Biochemist: The target is an actinomycete class I SAM-dependent methyltransferase, possibly just one domain of it. Where does our nanobody sit?

Structural biologist: Against helices near the target's N-terminus and the loops beside them. All structures and rankings here come from computation, not from experiment.

Biochemist: The target sequence is: MAGPADRIAWAVETMRVDPSDRVLEVGCGHGVAVTLIAEQLDGGRIVGVDRSPKMVAAAARRNAAFVESGVATFHCAELADLDLTGEFDKVLGIHVPVFARGEPARELAALRTRLTRGGLLFLSYQPLEPGHVPSIADRLSAVLNDNGFGVRNVAIADLPSGTTLCVTAEIA

The starting nanobody is: EVQLVESGGGLVQAGESLRLSCAASGSTSRAFSTGWYRQPPGKQREGVAAIFGSILIIYAESVKGRFAISKANAKNTVYLQMNSLRPEDTAVYYCKVQVRGVEYWGQGTQVTVSS

The predicted pose of the binder on its target:
């Protein structure tokens, strides 16, 4: 089974999800990562956020049992305007454009206020051109450093669907 | 604590089949992933096949159509059925489980495919 599912599974593997984690996924799309994370939780919770009402509705349908049990919740919001209570141990973003090619200061400030002490941010990308992986990693590292984060790790894998990276960061 | 024990490796002729087993001791409840990895002689360890949660099975391109991964949850065991074996499949095969944020690895089982 090649395709987008393998890059999502790999990103979740990199997170090393603990059953008690409080997790946020920004840009949750159809909610596949939410499913993979929610299945691991026992005492923890996951919040999925997407700016598209259509994506949020699809993600909620995919994860209906987790929504019913209270393990998963979904919000339709822009990341910079995120108004959530509580703090998160782990934040995941897969292919969230603003971090790779935008001006993410507001978004990173919002995330910084929502991470627990010791909390981790995971940003994952699979560019169409594998040769772009190093430059994307460098850009992400620079952007994170400029906005109050320290880069803990840059993981790179050659998946069947393509070369994929995940940057792990923490509050500096 | 999880311990993994692989079995079923050995020496076979090209074109033959083997079935690998990985028995887990300890709880693998809510495991994120269970899979098979291999290390060919003189090469880096590479993924072969893995089950992620309840919804995804992923195979390396080189083994699609020839290998099949499956689980027997009642026996806490994962299997790798390897058909149409080739000399290139020669490797030490490892079982891996990620559960509760921790990776566990078996000690490996040798598979040797002669031409």
């Amino acid at each position: 089974m090649a395709g987008p599912a393998d890059r999502i599974a790999w990103a979740v593997e990199t997170m090393r999800v603990d059953p008690s984690d409080r997790v946020l996924e920004v840009g949750c799309g159809h909610g596949v990562a939410v499913t993979l994370i929610a299945e691991q939780l026992d005492g923890g919770r996951i919040v999925g956020v997407d700016r598209s009402p259509k994506m949020v509705a699809a993600a909620a349908r995919r994860n209906a049992a987790f929504v019913e049990s209270g393990v998963a919740t979904f919000h339709c919001a822009e990341l910079a305007d995120l108004d959530l209570t509580g703090e998160f141990d782990k934040v995941l973003g897969i292919h969230v454009p603003v971090f790779a090619r935008g001006e993410p200061a507001r978004e990173l400030a919002a995330l910084r206020t929502r991470l627990t002490r010791g909390g981790l941010l995971f940003l994952s990308y699979q560019p169409l051109e594998p040769g772009h992986v190093p430059s994307i990693a460098d850009r992400l590292s620079a952007v994170l450093n400029d906005n109050g984060f320290g880069v803990r790790n840059v993981a790179i894998a050659d998946l069947p669907s393509g070369t994929t990276l995940c940057v792990t960061a923490e509050i500096a | 604590e999880v311990q993994l024990v692989e079995s079923g490796g050995g020496l076979v002729q090209a074109g033959e089949s083997l079935r690998l087993s990985c028995a887990a001791s300890g709880s693998t409840s809510r495991a994120f992933s269970t899979g098979w990895y291999r290390q060919p002689p003189g090469k880096q360890r590479e993924g072969v096949a893995a089950i992620f949660g309840s919804i995804l099975i992923i195979y390396a391109e080189s083994v699609k159509g020839r290998f099949a991964i499956s689980k027997a949850n009642a026996k806490n065991t994962v299997y790798l059925q390897m058909n149409s074996l080739r000399p290139e499949d020669t490797a030490v095969y490892y079982c891996k489980v990620q559960v509760r944020g921790v990776e566990y690895w078996g000690q490996g089982t040798q598979v040797t495919v002669s031409s």

Numbering runs sequentially along each chain, without an antibody scheme. Each candidate edits the incumbent, the best design so far. What does Q98Y do?

Structural biologist: Q98, in CDR3, hydrogen-bonds to the backbone of target E13. The candidate ranks far lower, with no reliable placement on the target. The bulky ring probably cannot reproduce glutamine's fit.

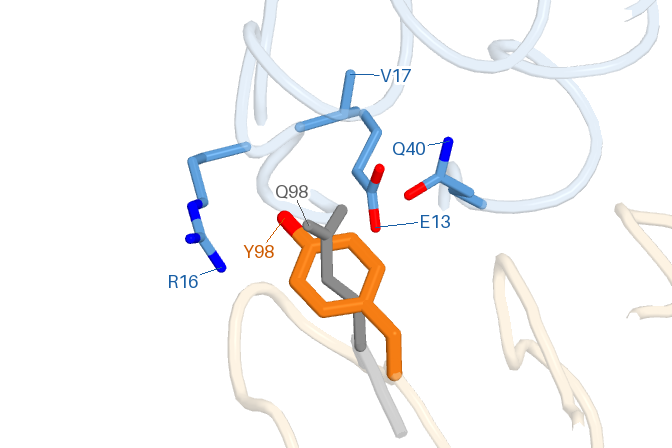
Q98Y near target E13, R16, V17 and Q40, with the old side chain gray, the new one orange and target residues blue. Throughout, dashed lines are the polar contacts of just the one model drawn; only those that persist from model to model count as bonds in the text.

Biochemist: And E103D, also in CDR3?

Structural biologist: E103 forms a salt bridge with target R16 but lies near the like-charged target E13. Aspartate ranks higher and becomes the incumbent. The bridge survives, and binder Q98 now also rests against E13. The shorter acid seems to keep the attraction while escaping the repulsion.

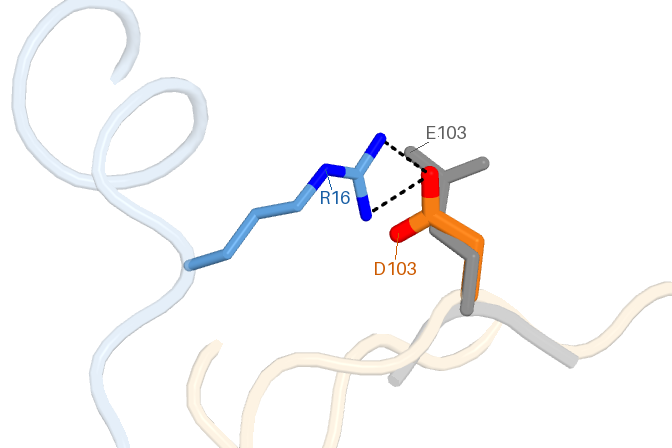
E103D beside target R16.

Biochemist: What about D103G?

Structural biologist: D103 holds that bridge to target R16. With glycine the design ranks far lower. It only grazes R16, and binder R30 loses its packing too. The charge pair likely helps anchor CDR3.

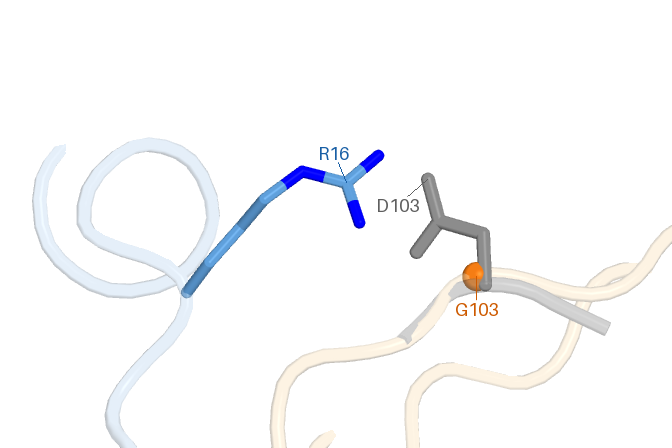
D103G beside target R16.

Biochemist: How does R100K fare?

Structural biologist: R100, in CDR3, leans on target P19. Lysine ranks lower. It still touches P19, though binder R30 loses target D42. Positive charge alone apparently cannot replace arginine.

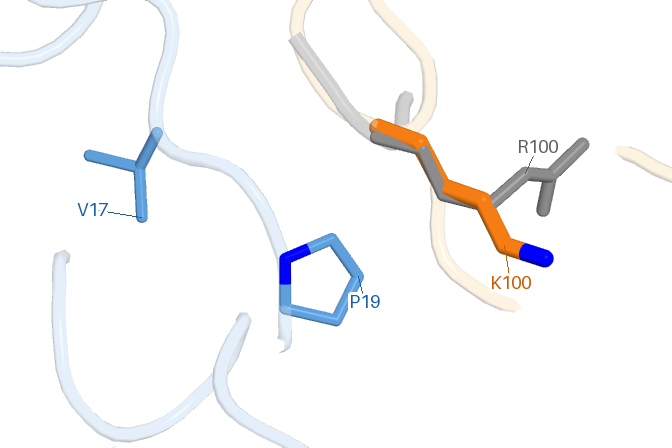
R100K with target V17 and P19.

Biochemist: Over in CDR1, S33N?

Structural biologist: S33 only brushes target E13. This candidate ranks far lower. Asparagine hydrogen-bonds to E13, but binder D103 is now near that acid, so the new bond may come at the price of repulsion.

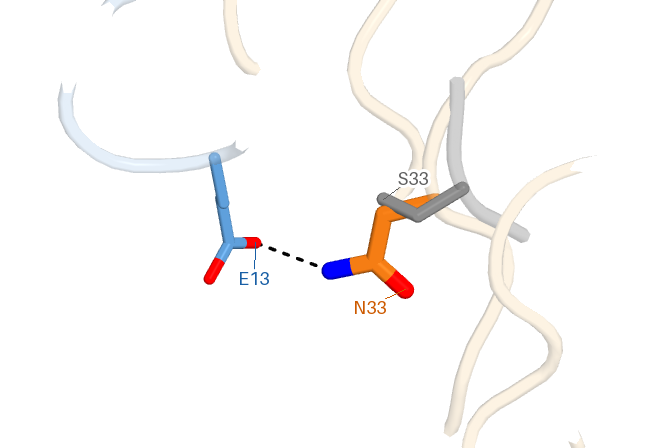
S33N beside target E13.

Biochemist: What happens with R30Y?

Structural biologist: R30, in CDR1, lies against target Q40, L41 and D42, hydrogen-bonding to L41's backbone. The edit ranks lower. Tyrosine finds no lasting contact, and binder S54 loses its bonds to target E39. A flexible, positive side chain probably suits this acidic edge better.

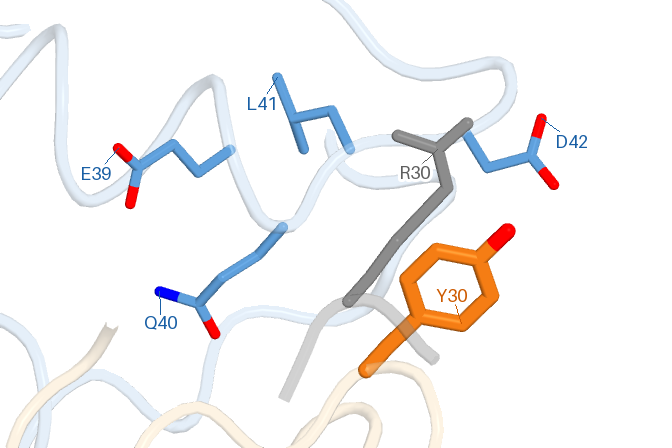
R30Y with target E39, Q40, L41 and D42.

Biochemist: In CDR2, F52E?

Structural biologist: F52 covers target A9. Glutamate ranks far lower, and the predicted docking becomes uncertain. Putting an acid on a nonpolar spot near target E13 is plausibly costly.

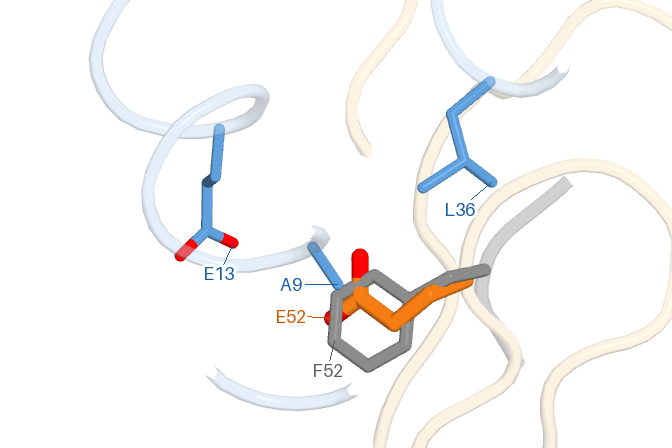
F52E laid onto the earlier design's pose, with target A9, E13 and L36.

Biochemist: And I57F?

Structural biologist: I57, in CDR2, makes glancing contact with target M1. Phenylalanine ranks lower. It reaches M1 no better, and binder S33 gains a hydrogen bond to target E13. These contacts don't explain the drop.

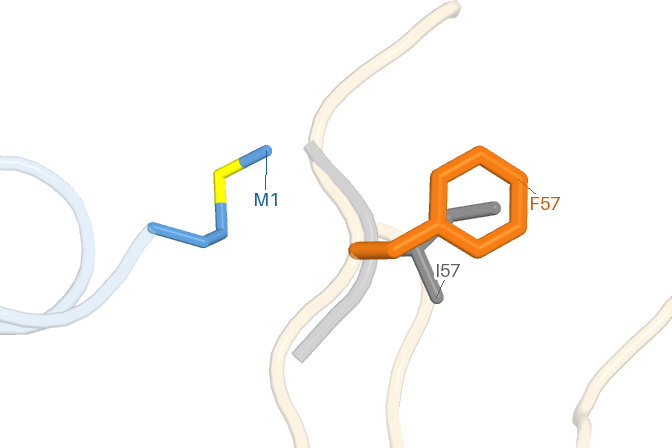
I57F beside target M1.

Biochemist: What does S54E do?

Structural biologist: S54, in CDR2, hydrogen-bonds to target E39 through both backbone and side chain. The two designs rank about level, so the incumbent stays. Glutamate makes no persistent contact, and binder R30 loses target Q40 and L41. New contacts, from binder S33 and F52 to target E13 and binder Q98 to target R16, may compensate.

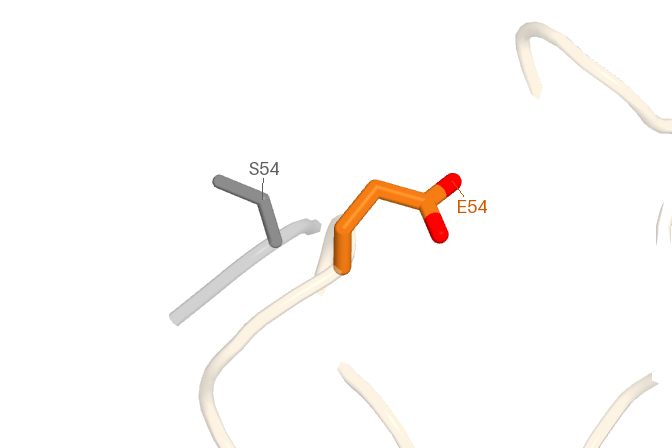
S54E with the old binder laid onto the new pose and no target residue close enough to draw.

Biochemist: Back in CDR3, G101H?

Structural biologist: G101 makes a backbone-to-backbone hydrogen bond with target V17. Histidine ranks far lower. It touches target R16 and V17 and bonds to V17's backbone, but the pose shifts and binder K96 loses its salt bridge to target E13. There may be little room for a side chain.

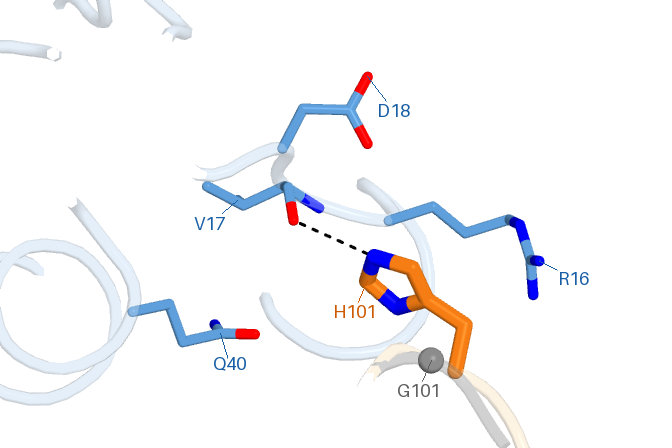
G101H with the old binder laid onto the new pose, near target R16, V17, D18 and Q40.

Biochemist: How about Q98D?

Structural biologist: In the incumbent, Q98 rests against target E13 and bonds to its backbone. The candidate ranks far lower, and no trustworthy pose emerges. Aspartate is shorter, lacks the amide donor and would bring negative charge toward E13, any of which could matter.

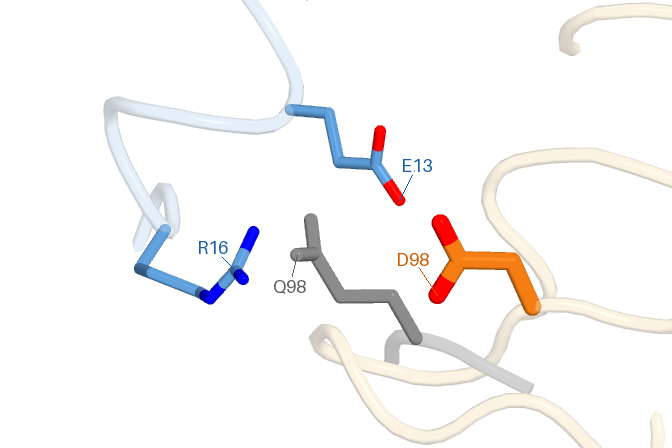
Q98D with target E13 and R16.

Biochemist: And G101R?

Structural biologist: This replaces the glycine whose backbone pairs with target V17. It ranks far lower. Arginine touches target R16, V17 and D18, even forming a salt bridge with D18, but the backbone pairing disappears. As with histidine, added contacts seem a poor trade for glycine's close approach.

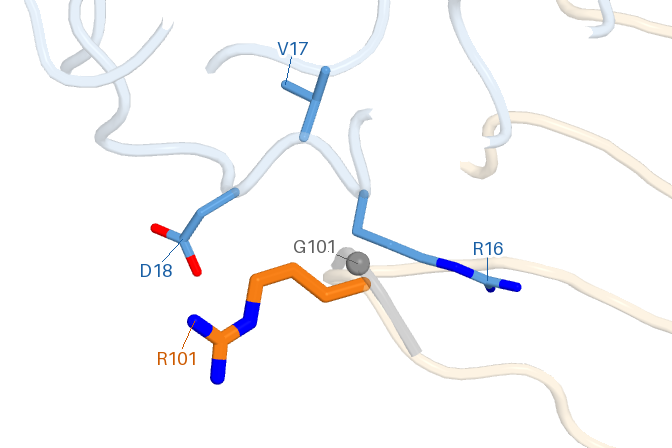
G101R with target R16, V17 and D18.

Biochemist: What about S33R?

Structural biologist: The serine is again just at the fringe of target E13. Arginine ranks lower. It forms a salt bridge with E13, yet binder D103 ends up near that acid, as with asparagine. Larger residues here may disturb the arrangement around E13.

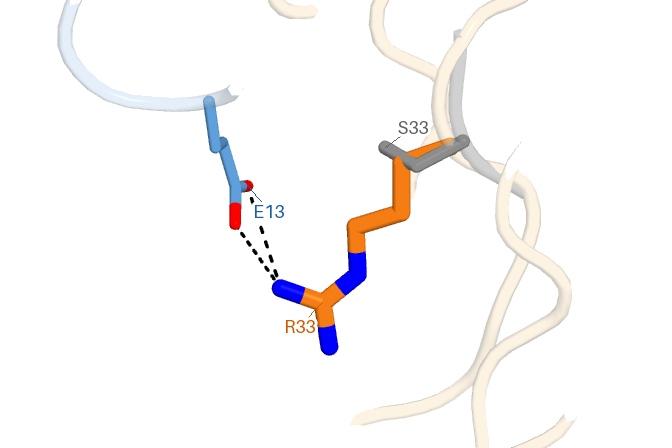
S33R beside target E13.

Biochemist: How does R100A compare?

Structural biologist: R100 sits against target P19, and swapping it for alanine ranks lower. The P19 contact persists, while binder R30 loses its packing. Lysine also loosened R30, so arginine may steady the overall pose, though the local contacts don't show how.

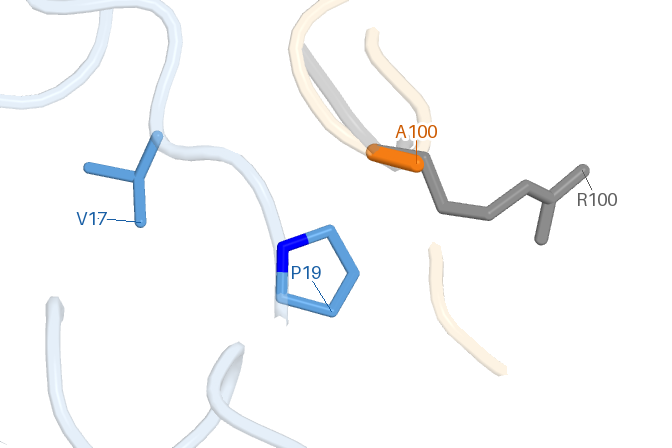
R100A with target V17 and P19.

Biochemist: And Q98A?

Structural biologist: It removes the amide that bonds to target E13's backbone. The design ranks far lower. Alanine holds nothing consistently, binder F32 loses target L36, and binder D103 nears E13. With tyrosine and aspartate also falling, glutamine's reach and hydrogen bond both appear important.

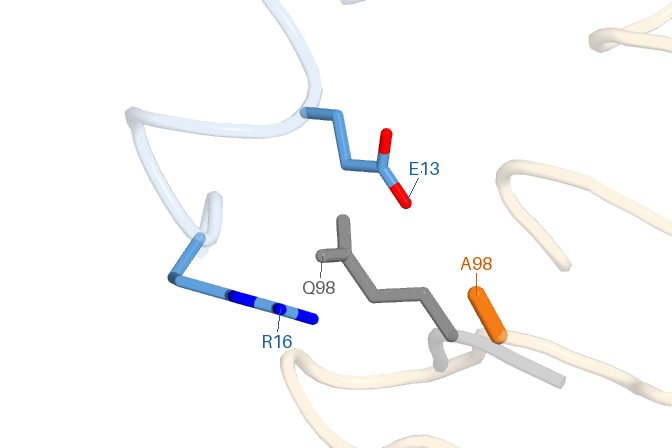
Q98A with target E13 and R16.

Biochemist: What does V102I change?

Structural biologist: V102, in CDR3, skims target R16. The ranking is essentially unchanged, and the incumbent stays. Isoleucine has no stable contact, suggesting that this side chain contributes little.

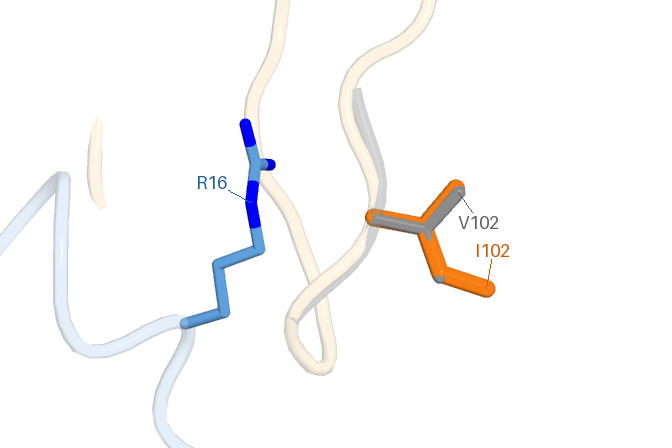
V102I beside target R16.

Biochemist: In CDR1, F32L?

Structural biologist: F32 nestles among target A9, V12, E13, L36 and Q40. Leucine ranks higher and takes over as the incumbent. It gives up A9 but keeps the rest, so a smaller, branched hydrophobe may fit between these helices more comfortably.

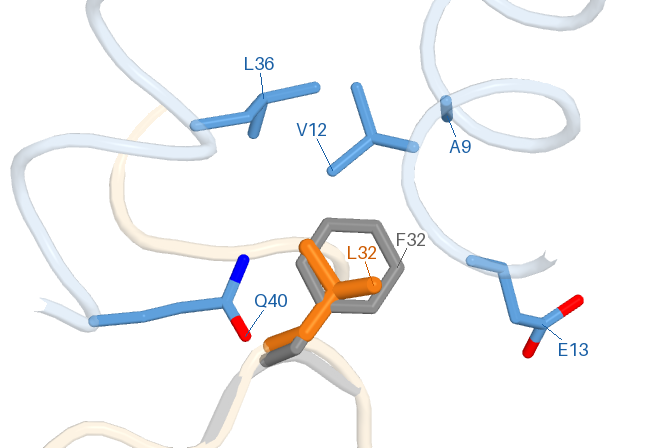
F32L with target A9, V12, E13, L36 and Q40.

Biochemist: Which design is best overall?

Structural biologist: The one carrying E103D+F32L. It ranks far higher than the start, and its interface is predicted with confidence.

Its sequence is: EVQLVESGGGLVQAGESLRLSCAASGSTSRALSTGWYRQPPGKQREGVAAIFGSILIIYAESVKGRFAISKANAKNTVYLQMNSLRPEDTAVYYCKVQVRGVDYWGQGTQVTVSS

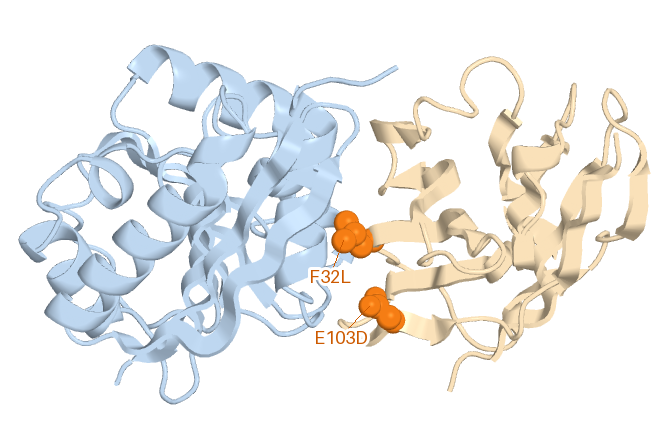
The final complex, with the target pale blue, the binder pale orange and side chains that differ from the start as orange spheres.

Biochemist: So what does this target want from a binder?

Structural biologist: The predictions favor nonpolar side chains on its helices: leucine at binder 32 against target V12 and L36, and phenylalanine at 52 over target A9. Binder I55, L56 and I58 extend that cover, though they are untested.

In CDR3 they favor glutamine at 98 for target E13's backbone, glycine at 101 for target V17's backbone, and a short acid at 103 for target R16, with the untested K96 pairing with E13. Arginine is preferred at binder 30, by target Q40 to D42, and at 100, on target P19. Binder 54 and 102 tolerate the edits tried.

Avoid acids near target E13, larger residues at binder 33 or 101, and an aromatic ring at 30, 57 or 98. An extra hydrogen bond or salt bridge does not improve predicted binding here when it seems to unsettle the existing fit.